Student: The target is a SnoaL-like domain-containing protein from the Asgard group, with this sequence: MLTTNPKLIAEVKSFFEEFVAAYPKDDLDRYLNLFSQDENLVMFGTSHKWLGWEEYKTAPAEEKERLGEITLTYDWLKINTHESVAWIASEVKVQFKVGEEWRIIPARLTGVVKKFQDKWKIVQGHISVSG

The starting design is a 69-residue minibinder: SFLNDDEKESVKDFLFRQAFLVASDSEESEKIVRILELVDKNDDASREEIIKILKSMPGIYSKLLHIIQ

Here is the predicted structure of the unmutated complex.
């Protein structure tokens, strides 16, 4: 049975808001610090996978270099919690600009976050684009 | 011009999606950005350059090459 712990849900929602706000900007460390930096991290991008922190740690900087600053927003967010673990699902909008023109790309996001001591960290993530 | 407004928007939508999809591949990403610039110019010289670039790209771009030709 899934638990409905309002305190944990609020904590994970705040964590997700920070993830969205920190999504690769000039302060890359703000974003990178949201991840569990160990060998058990699993990240699936739209066409790539990274197994462990050593593979993933350079990916956000590489994305920012190629696409510039990306604005991430979300349409809805579902959070489920159990003890020190939460799993989330969201439909997000990825917005970036080439020249003077904007595009919004809808994407689906799922992830697992775990609380280590008193801090939430991403331990698994998956983003996909329909199409 | 070689694209009408609807075709131009459709081509751009595809390329923006591809730019996001392949962000980890520097060579492919750079080619996509260059093609986007050329589509905005929408002239005969730009069309010829786009065709050259697309011929150097993976087969997923063949549909776009067909539209541009």
């Amino acid at each position: 049975m899934l638990t409905t712990n309002p305190k944990l849900i609020a904590e994970v929602k705040s964590f997700f808001e920070e993830f969205v706000a920190a999504y690769p900007k000039d302060d890359l460390d703000r974003y990178l610090n949201l991840f569990s930096q160990d060998e058990n991290l699993v990240m699936f991008g739209t066409s790539h996978k990274w197994l462990g922190w050593e593979e993933y740690k350079t990916a956000p900087a590489e994305e920012k270099e190629r696409l510039g600053e990306i604005t991430l927003t979300y349409d809805w967010l579902k959070i489920n919690t159990h003890e020190s673990v939460a799993w989330i699902a969201s439909e997000v909008k990825v917005q970036f600009k080439v020249g003077e023109e904007w595009r919004i790309i809808p994407a689906r996001l799922t992830g697992v976050v775990k609380k280590f001591q008193d801090k939430w960290k991403i331990v698994q993530g998956h983003i996909s684009v329909s199409g | 011009s070689f694209l009408n407004d609807d075709e131009k928007e459709s081509v751009k939508d595809f390329l923006f999606r591809q730019a996001f999809l392949v962000a980890s591949d520097s060579e492919e990403s750079e080619k996509i950005v260059r093609i986007l610039e050329l589509v905005d110019k929408n002239d005969d010289a730009s069309r010829e350059e786009i065709i050259k670039i697309l011929k150097s790209m993976p087969g997923i771009y063949s549909k776009l090459l067909h539209i541009i030709q």

What does the site look like?

Tutor: On the binder's first helix, F16 and F20 rest against a largely hydrophobic patch that includes target V94, F96, V98 and V129, while binder E9 and K12 pair with target R103 and E101. The binder's following loop and second helix lie near target R66. All structures and outcomes here come from prediction rather than experiment.

Student: The first step makes K12H and L21V in the first helix. What happens?

Tutor: Computed binding stays about the same. H12 still lies against target E101 and R103 but loses lysine's salt bridge to E101. V21, like leucine, touches target T46 and V129 and keeps the backbone hydrogen bonds to T46 and S47. The starting sequence remains the working design.

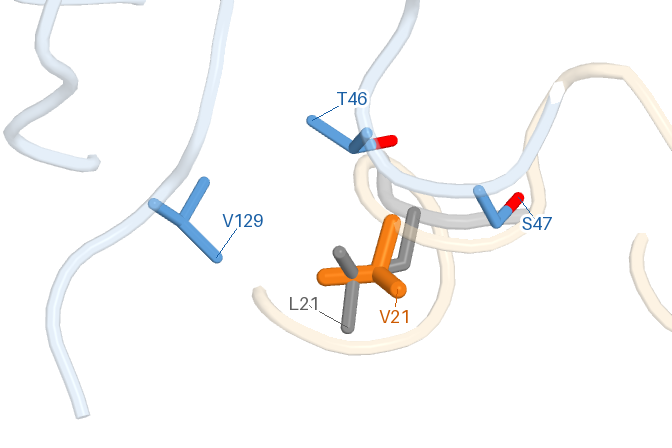
L21V is shown near target T46, S47 and V129, with the old side chain gray, the new one orange and target residues blue. Here and below, any dashes link polar atoms that lie close in one sampled model; only those that persist from model to model count as bonds in the text.

Student: What about R17K, in the same helix?

Tutor: There is little change in computed binding, so it is not kept. Arginine's hydrogen bond to the backbone of target S130 gives way to lysine packing against target I105. Both side chains are long and positive, which may make them interchangeable.

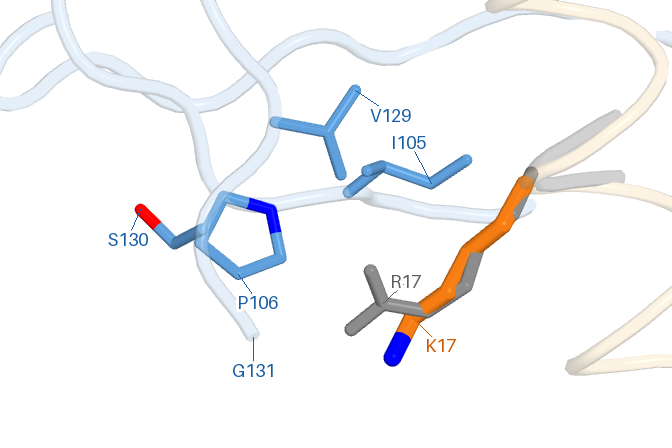
R17K is shown with target I105, V129 and S130.

Student: And S24H in the loop, with L36I in the second helix?

Tutor: Computed binding goes up, and both join the working design. Where serine touches target H48, histidine reaches target W50, A59 and E63 and hydrogen bonds to E62. Position 36 meets target V98 either way. A ring that can both pack and hydrogen bond is the likelier explanation, but this step does not separate the mutations.

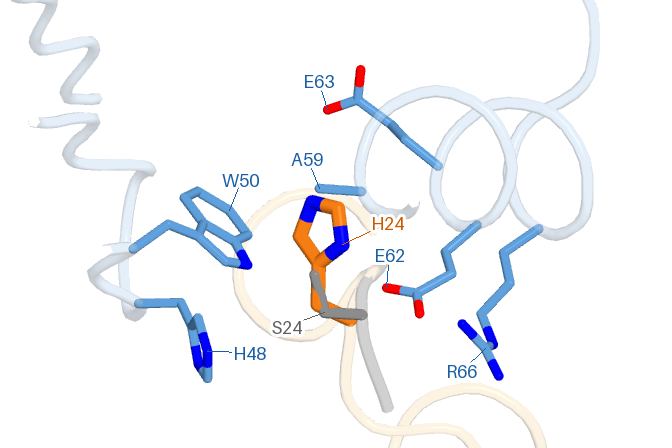
S24H is shown among target H48, W50, A59, E62 and E63.

Student: What does V33H do in the second helix?

Tutor: It raises computed binding and is carried forward. Valine touches target V98; histidine keeps that contact and adds target R66. Its larger, polar ring plausibly suits a spot between a hydrophobic side chain and a charged one.

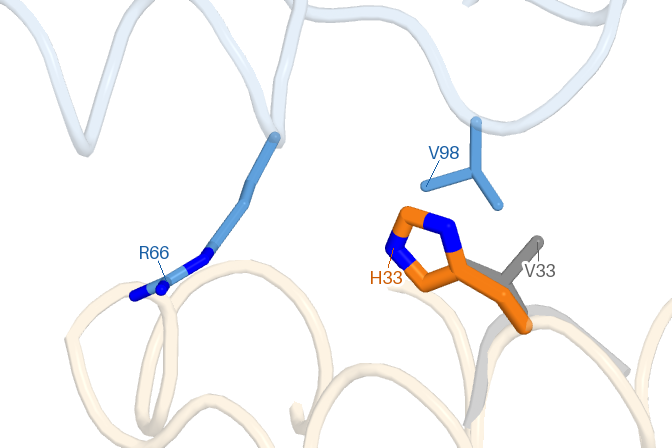
V33H is shown with target R66 and V98.

Student: How does F20H fare in the first helix?

Tutor: Computed binding goes down sharply, so F20 stays. Phenylalanine nestles among target T46, L67, V94, F96 and V129, whereas the histidine variant cannot be placed on the target with confidence. These mostly nonpolar surroundings probably suit a polar ring poorly.

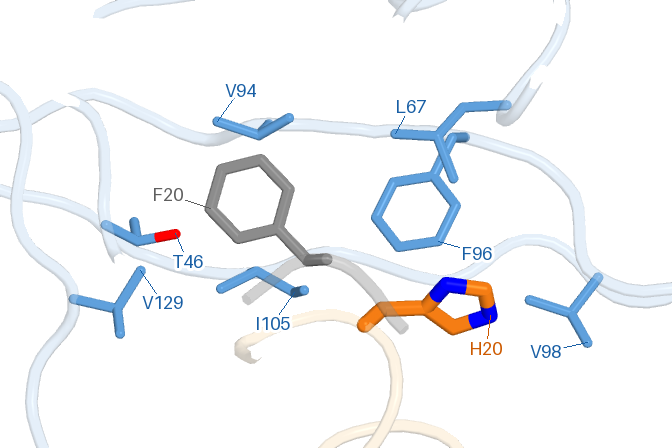
F20H is shown among target T46, L67, V94, F96 and V129.

Student: What about A19K and I36K, one in each of those helices?

Tutor: The pair brings a large drop in computed binding and is discarded. A19 only grazes target L67 and V98, and I36 rests on V98. No reliable complex emerges with the lysines. Long, charged side chains may fit badly beside this hydrophobic surface, though either mutation could be responsible.

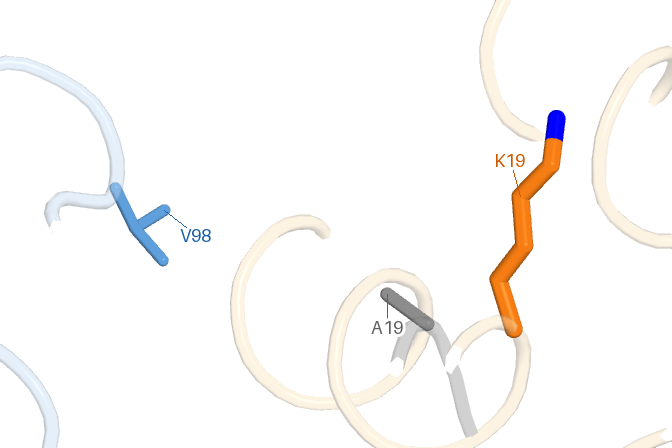
A19K is shown beside target V98.

Student: The next step combines K12I with D25G in the loop. What is the result?

Tutor: Computed binding falls a long way, and neither is kept. K12 forms a salt bridge with target E101, while D25 just brushes target R66. The variant's position is too uncertain to read new contacts. Isoleucine removes a charge and glycine may loosen the loop, but the loss cannot be assigned to either.

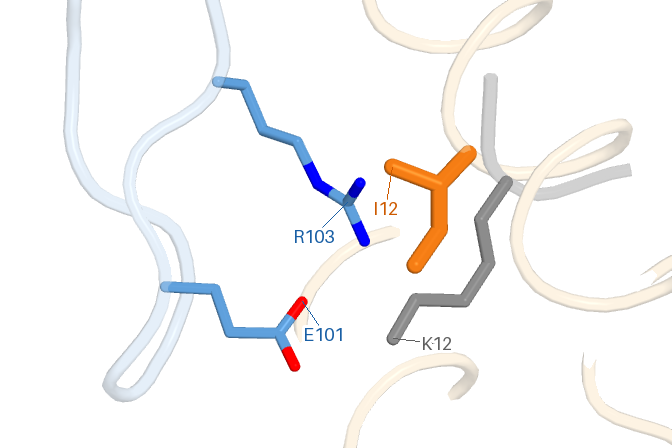
K12I is shown with target E101 and R103.

Student: And D13E, F20G and H33I together?

Tutor: Down goes computed binding, by a wide margin, and the working design stands. D13 pairs with target R103, F20 sits in the hydrophobic patch, and H33 meets target R66 and V98. The variant has no dependable placement. Removing the F20 ring is a natural suspect, given F20H, although the other mutations may contribute.

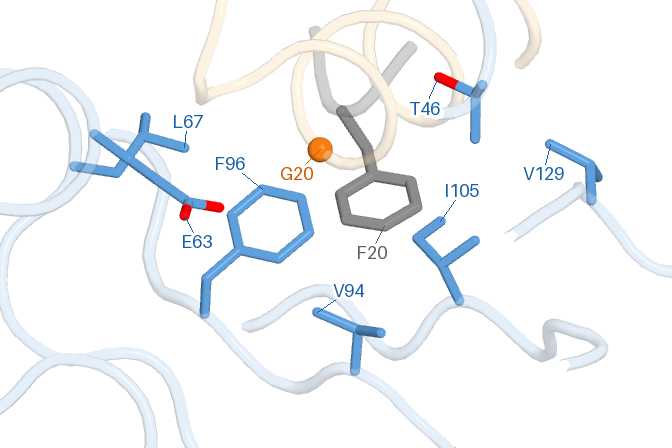
F20G is shown among target T46, L67, V94, F96 and V129.

Student: What comes of F16L, A23Q and S26D, spanning the first helix, loop and second helix?

Tutor: Computed binding is far lower, so all are dropped. F16 lies against target F96, V98, E101 and R103. A23 touches target L67 and has a backbone hydrogen bond to target R66, which S26 scarcely reaches. With no trustworthy model of the new complex, lost aromatic surface and crowding in the loop are only possibilities.

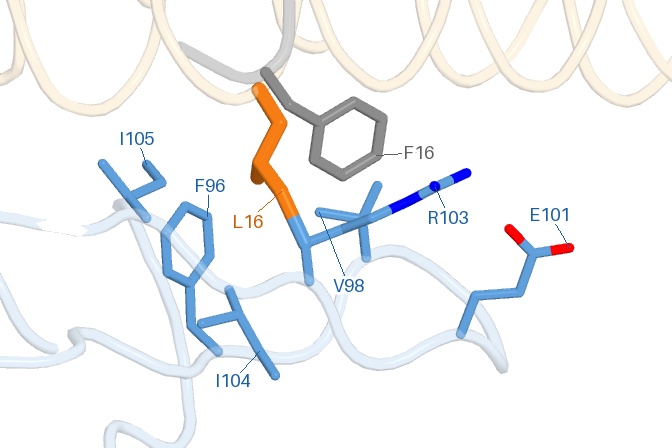
F16L is shown with target F96, V98, E101 and R103.

Student: What about L21I alone?

Tutor: Computed binding goes up, and I21 enters the working design. The contacts do not explain why: both residues touch target T46 and V129 and make backbone hydrogen bonds to T46 and S47. Isoleucine's different branching may simply fit better.

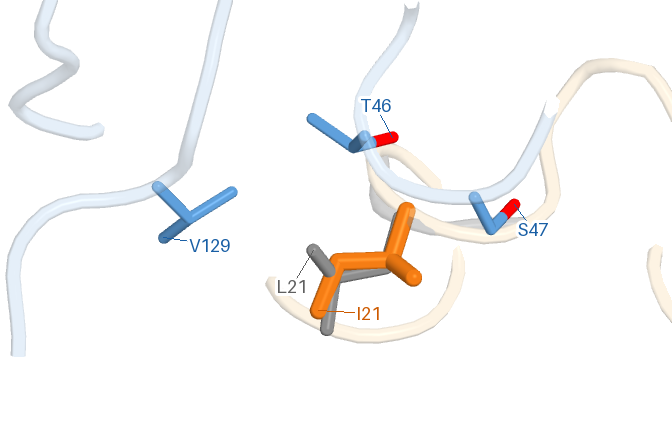
L21I is shown with target T46, S47 and V129.

Student: How about A19Q with S29N, which is in the second helix?

Tutor: This step sends computed binding steeply down and is not kept. A19 lightly touches target L67, F96 and V98, as S29 does target R66, and the variant finds no convincing arrangement. Both steps that enlarge residue 19 fare badly, suggesting limited room, but each includes another mutation.

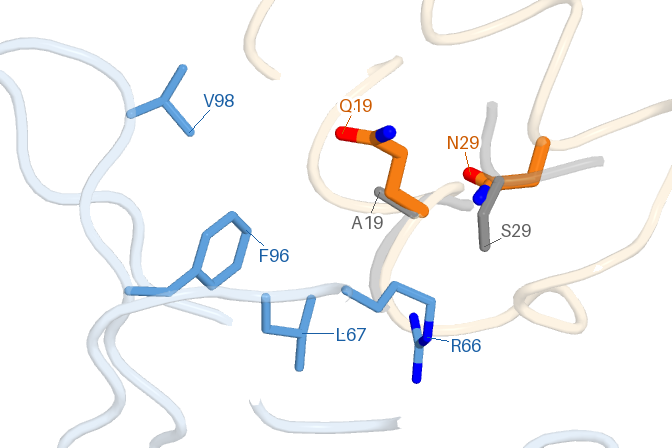
A19Q and S29N are shown with target R66, L67, F96 and V98.

Student: And S26K with D40N, both in the second helix?

Tutor: Computed binding rises, and both are carried forward. K26 packs against target R66, which serine hardly reaches. D40 puts a negative charge near the negative target E101, whereas neutral N40 hydrogen bonds to it. Trading repulsion for a hydrogen bond is a plausible gain, though the lysine's packing may share the credit.

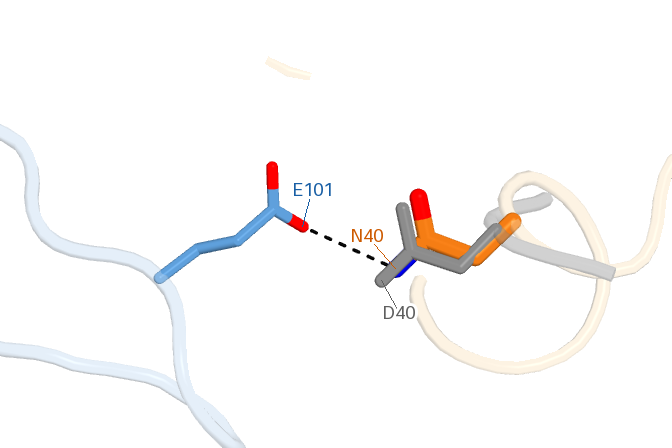
D40N is shown beside target E101.

Student: What happens with K12I, R17K and I35L?

Tutor: Computed binding goes up, and all three join the working design. I12 gives up the salt bridge to target E101, but packs against both E101 and R103 without placing a positive charge beside that arginine. K17 keeps the contact with target V129 and adds a hydrogen bond to the backbone of S130. Binder position 35, in the second helix, has no stable contact before or after.

No single mutation can be credited. Still, K12I is tolerated here, so its earlier failure may reflect D25G or the different surrounding sequence.

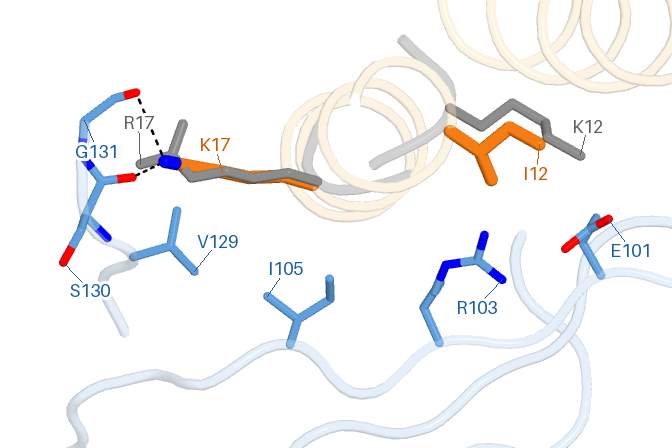
R17K and K12I are shown with target E101, R103, V129 and S130.

Student: What does F16N do by itself?

Tutor: It lowers computed binding greatly, so F16 stays. Phenylalanine spreads across target F96, K97, V98, E101, W102 and R103, while asparagine retains only R103. Binder I12 also loses target E101, and binder A19 loses target F96. A small polar side chain apparently cannot cover these strands as the broad ring does.

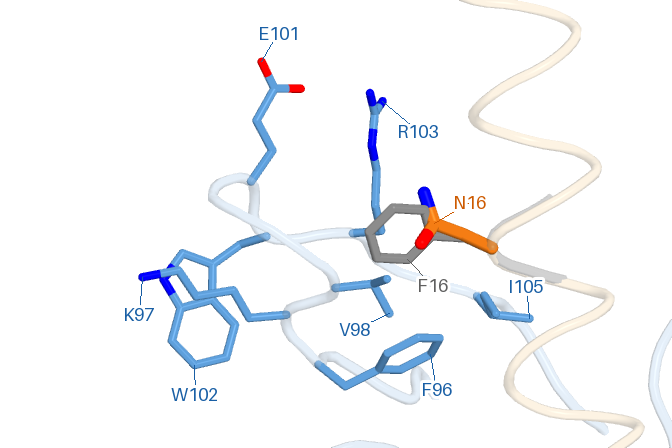
F16N is shown with target F96, K97, V98, W102 and R103.

Student: And F16Q with A23R?

Tutor: Computed binding again goes far down, and neither is kept. Q16 touches target V98 and R103 and hydrogen bonds to the latter, but loses the ring's other contacts. R23 keeps alanine's contacts and adds a hydrogen bond to target T46 and a salt bridge to E63, while binder H24 loses its hydrogen bond to target E62. The new polar contacts seem unable to replace the ring, though R23 may carry its own cost.

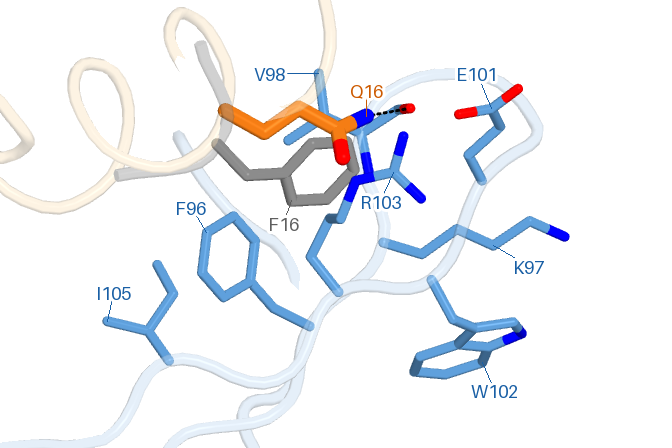
F16Q is shown with target F96, V98, W102 and R103.

Student: What about K17R, restoring the original residue?

Tutor: Computed binding holds roughly level, and K17 remains. Both residues hydrogen bond to the backbone of target S130, with lysine leaning on target V129 and arginine on target I105. This agrees with the earlier swap in the opposite direction.

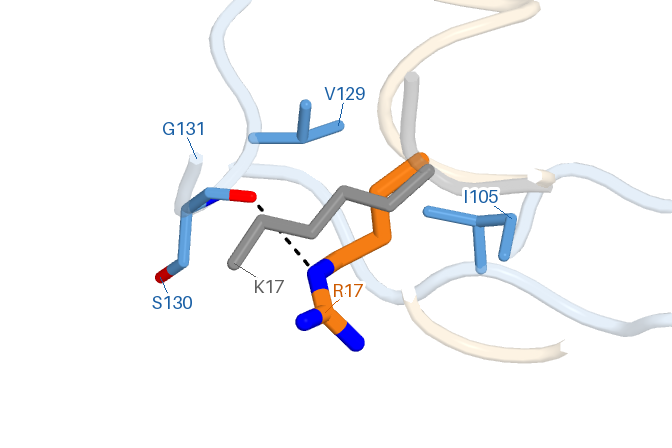
K17R is shown with target I105, V129 and S130.

Student: And E9D, in the first helix?

Tutor: It leaves computed binding essentially unchanged, so E9 stays. Either acid forms a salt bridge with target R103, suggesting that the shorter reach is sufficient.

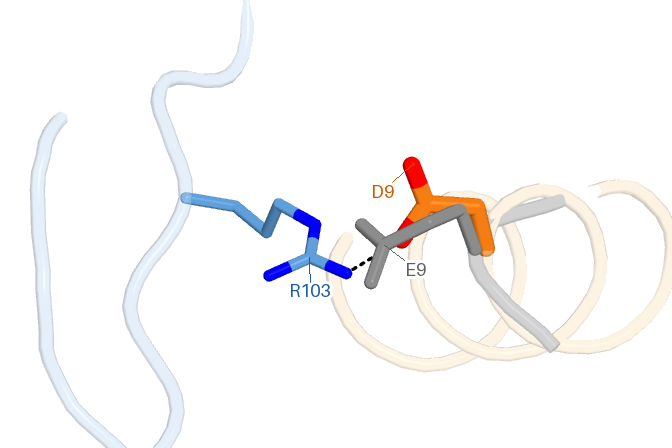
E9D is shown beside target R103.

Student: Which design is best overall?

Tutor: The working design carrying K12I, R17K, L21I, S24H, S26K, V33H, I35L, L36I and D40N. Its computed binding is far above the start's, and its interface is predicted with confidence.

Its sequence is: SFLNDDEKESVIDFLFKQAFIVAHDKEESEKIHRLIELVNKNDDASREEIIKILKSMPGIYSKLLHIIQ

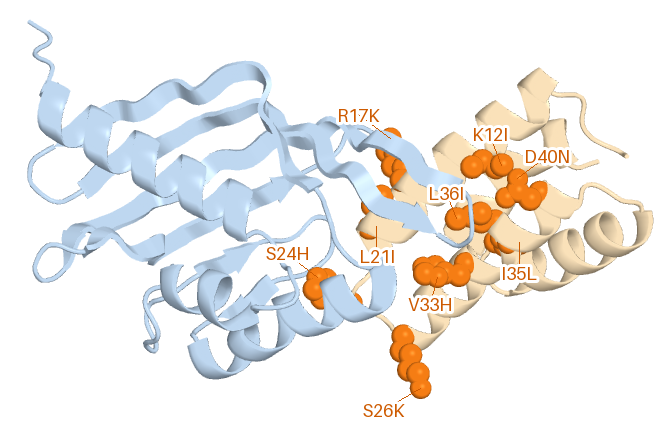
The whole final complex is shown with the target pale blue, the binder pale orange and side chains that differ from the start as orange spheres.

Student: So what does this target want from a binder?

Tutor: The predictions favor large hydrophobic rings at binder positions 16 and 20, with F16 across the target strands from F96 to R103 and F20 against target T46, V94, F96, I127 and V129. Single mutations also support isoleucine at 21, beside target T46 and V129, and histidine at 33, between target R66 and V98.

With less certainty, because they arrive in combinations, the predictions favor histidine at 24 near target W50 and E62, lysine at 26 along target R66, and uncharged I12 and N40 beside target E101. Position 9 accepts either acid, and 17 either lysine or arginine.

They argue against small or polar replacements at 16 and 20, even when new hydrogen bonds form. More tentatively, they disfavor a long side chain at 19, a charge at 36 and glycine at 25.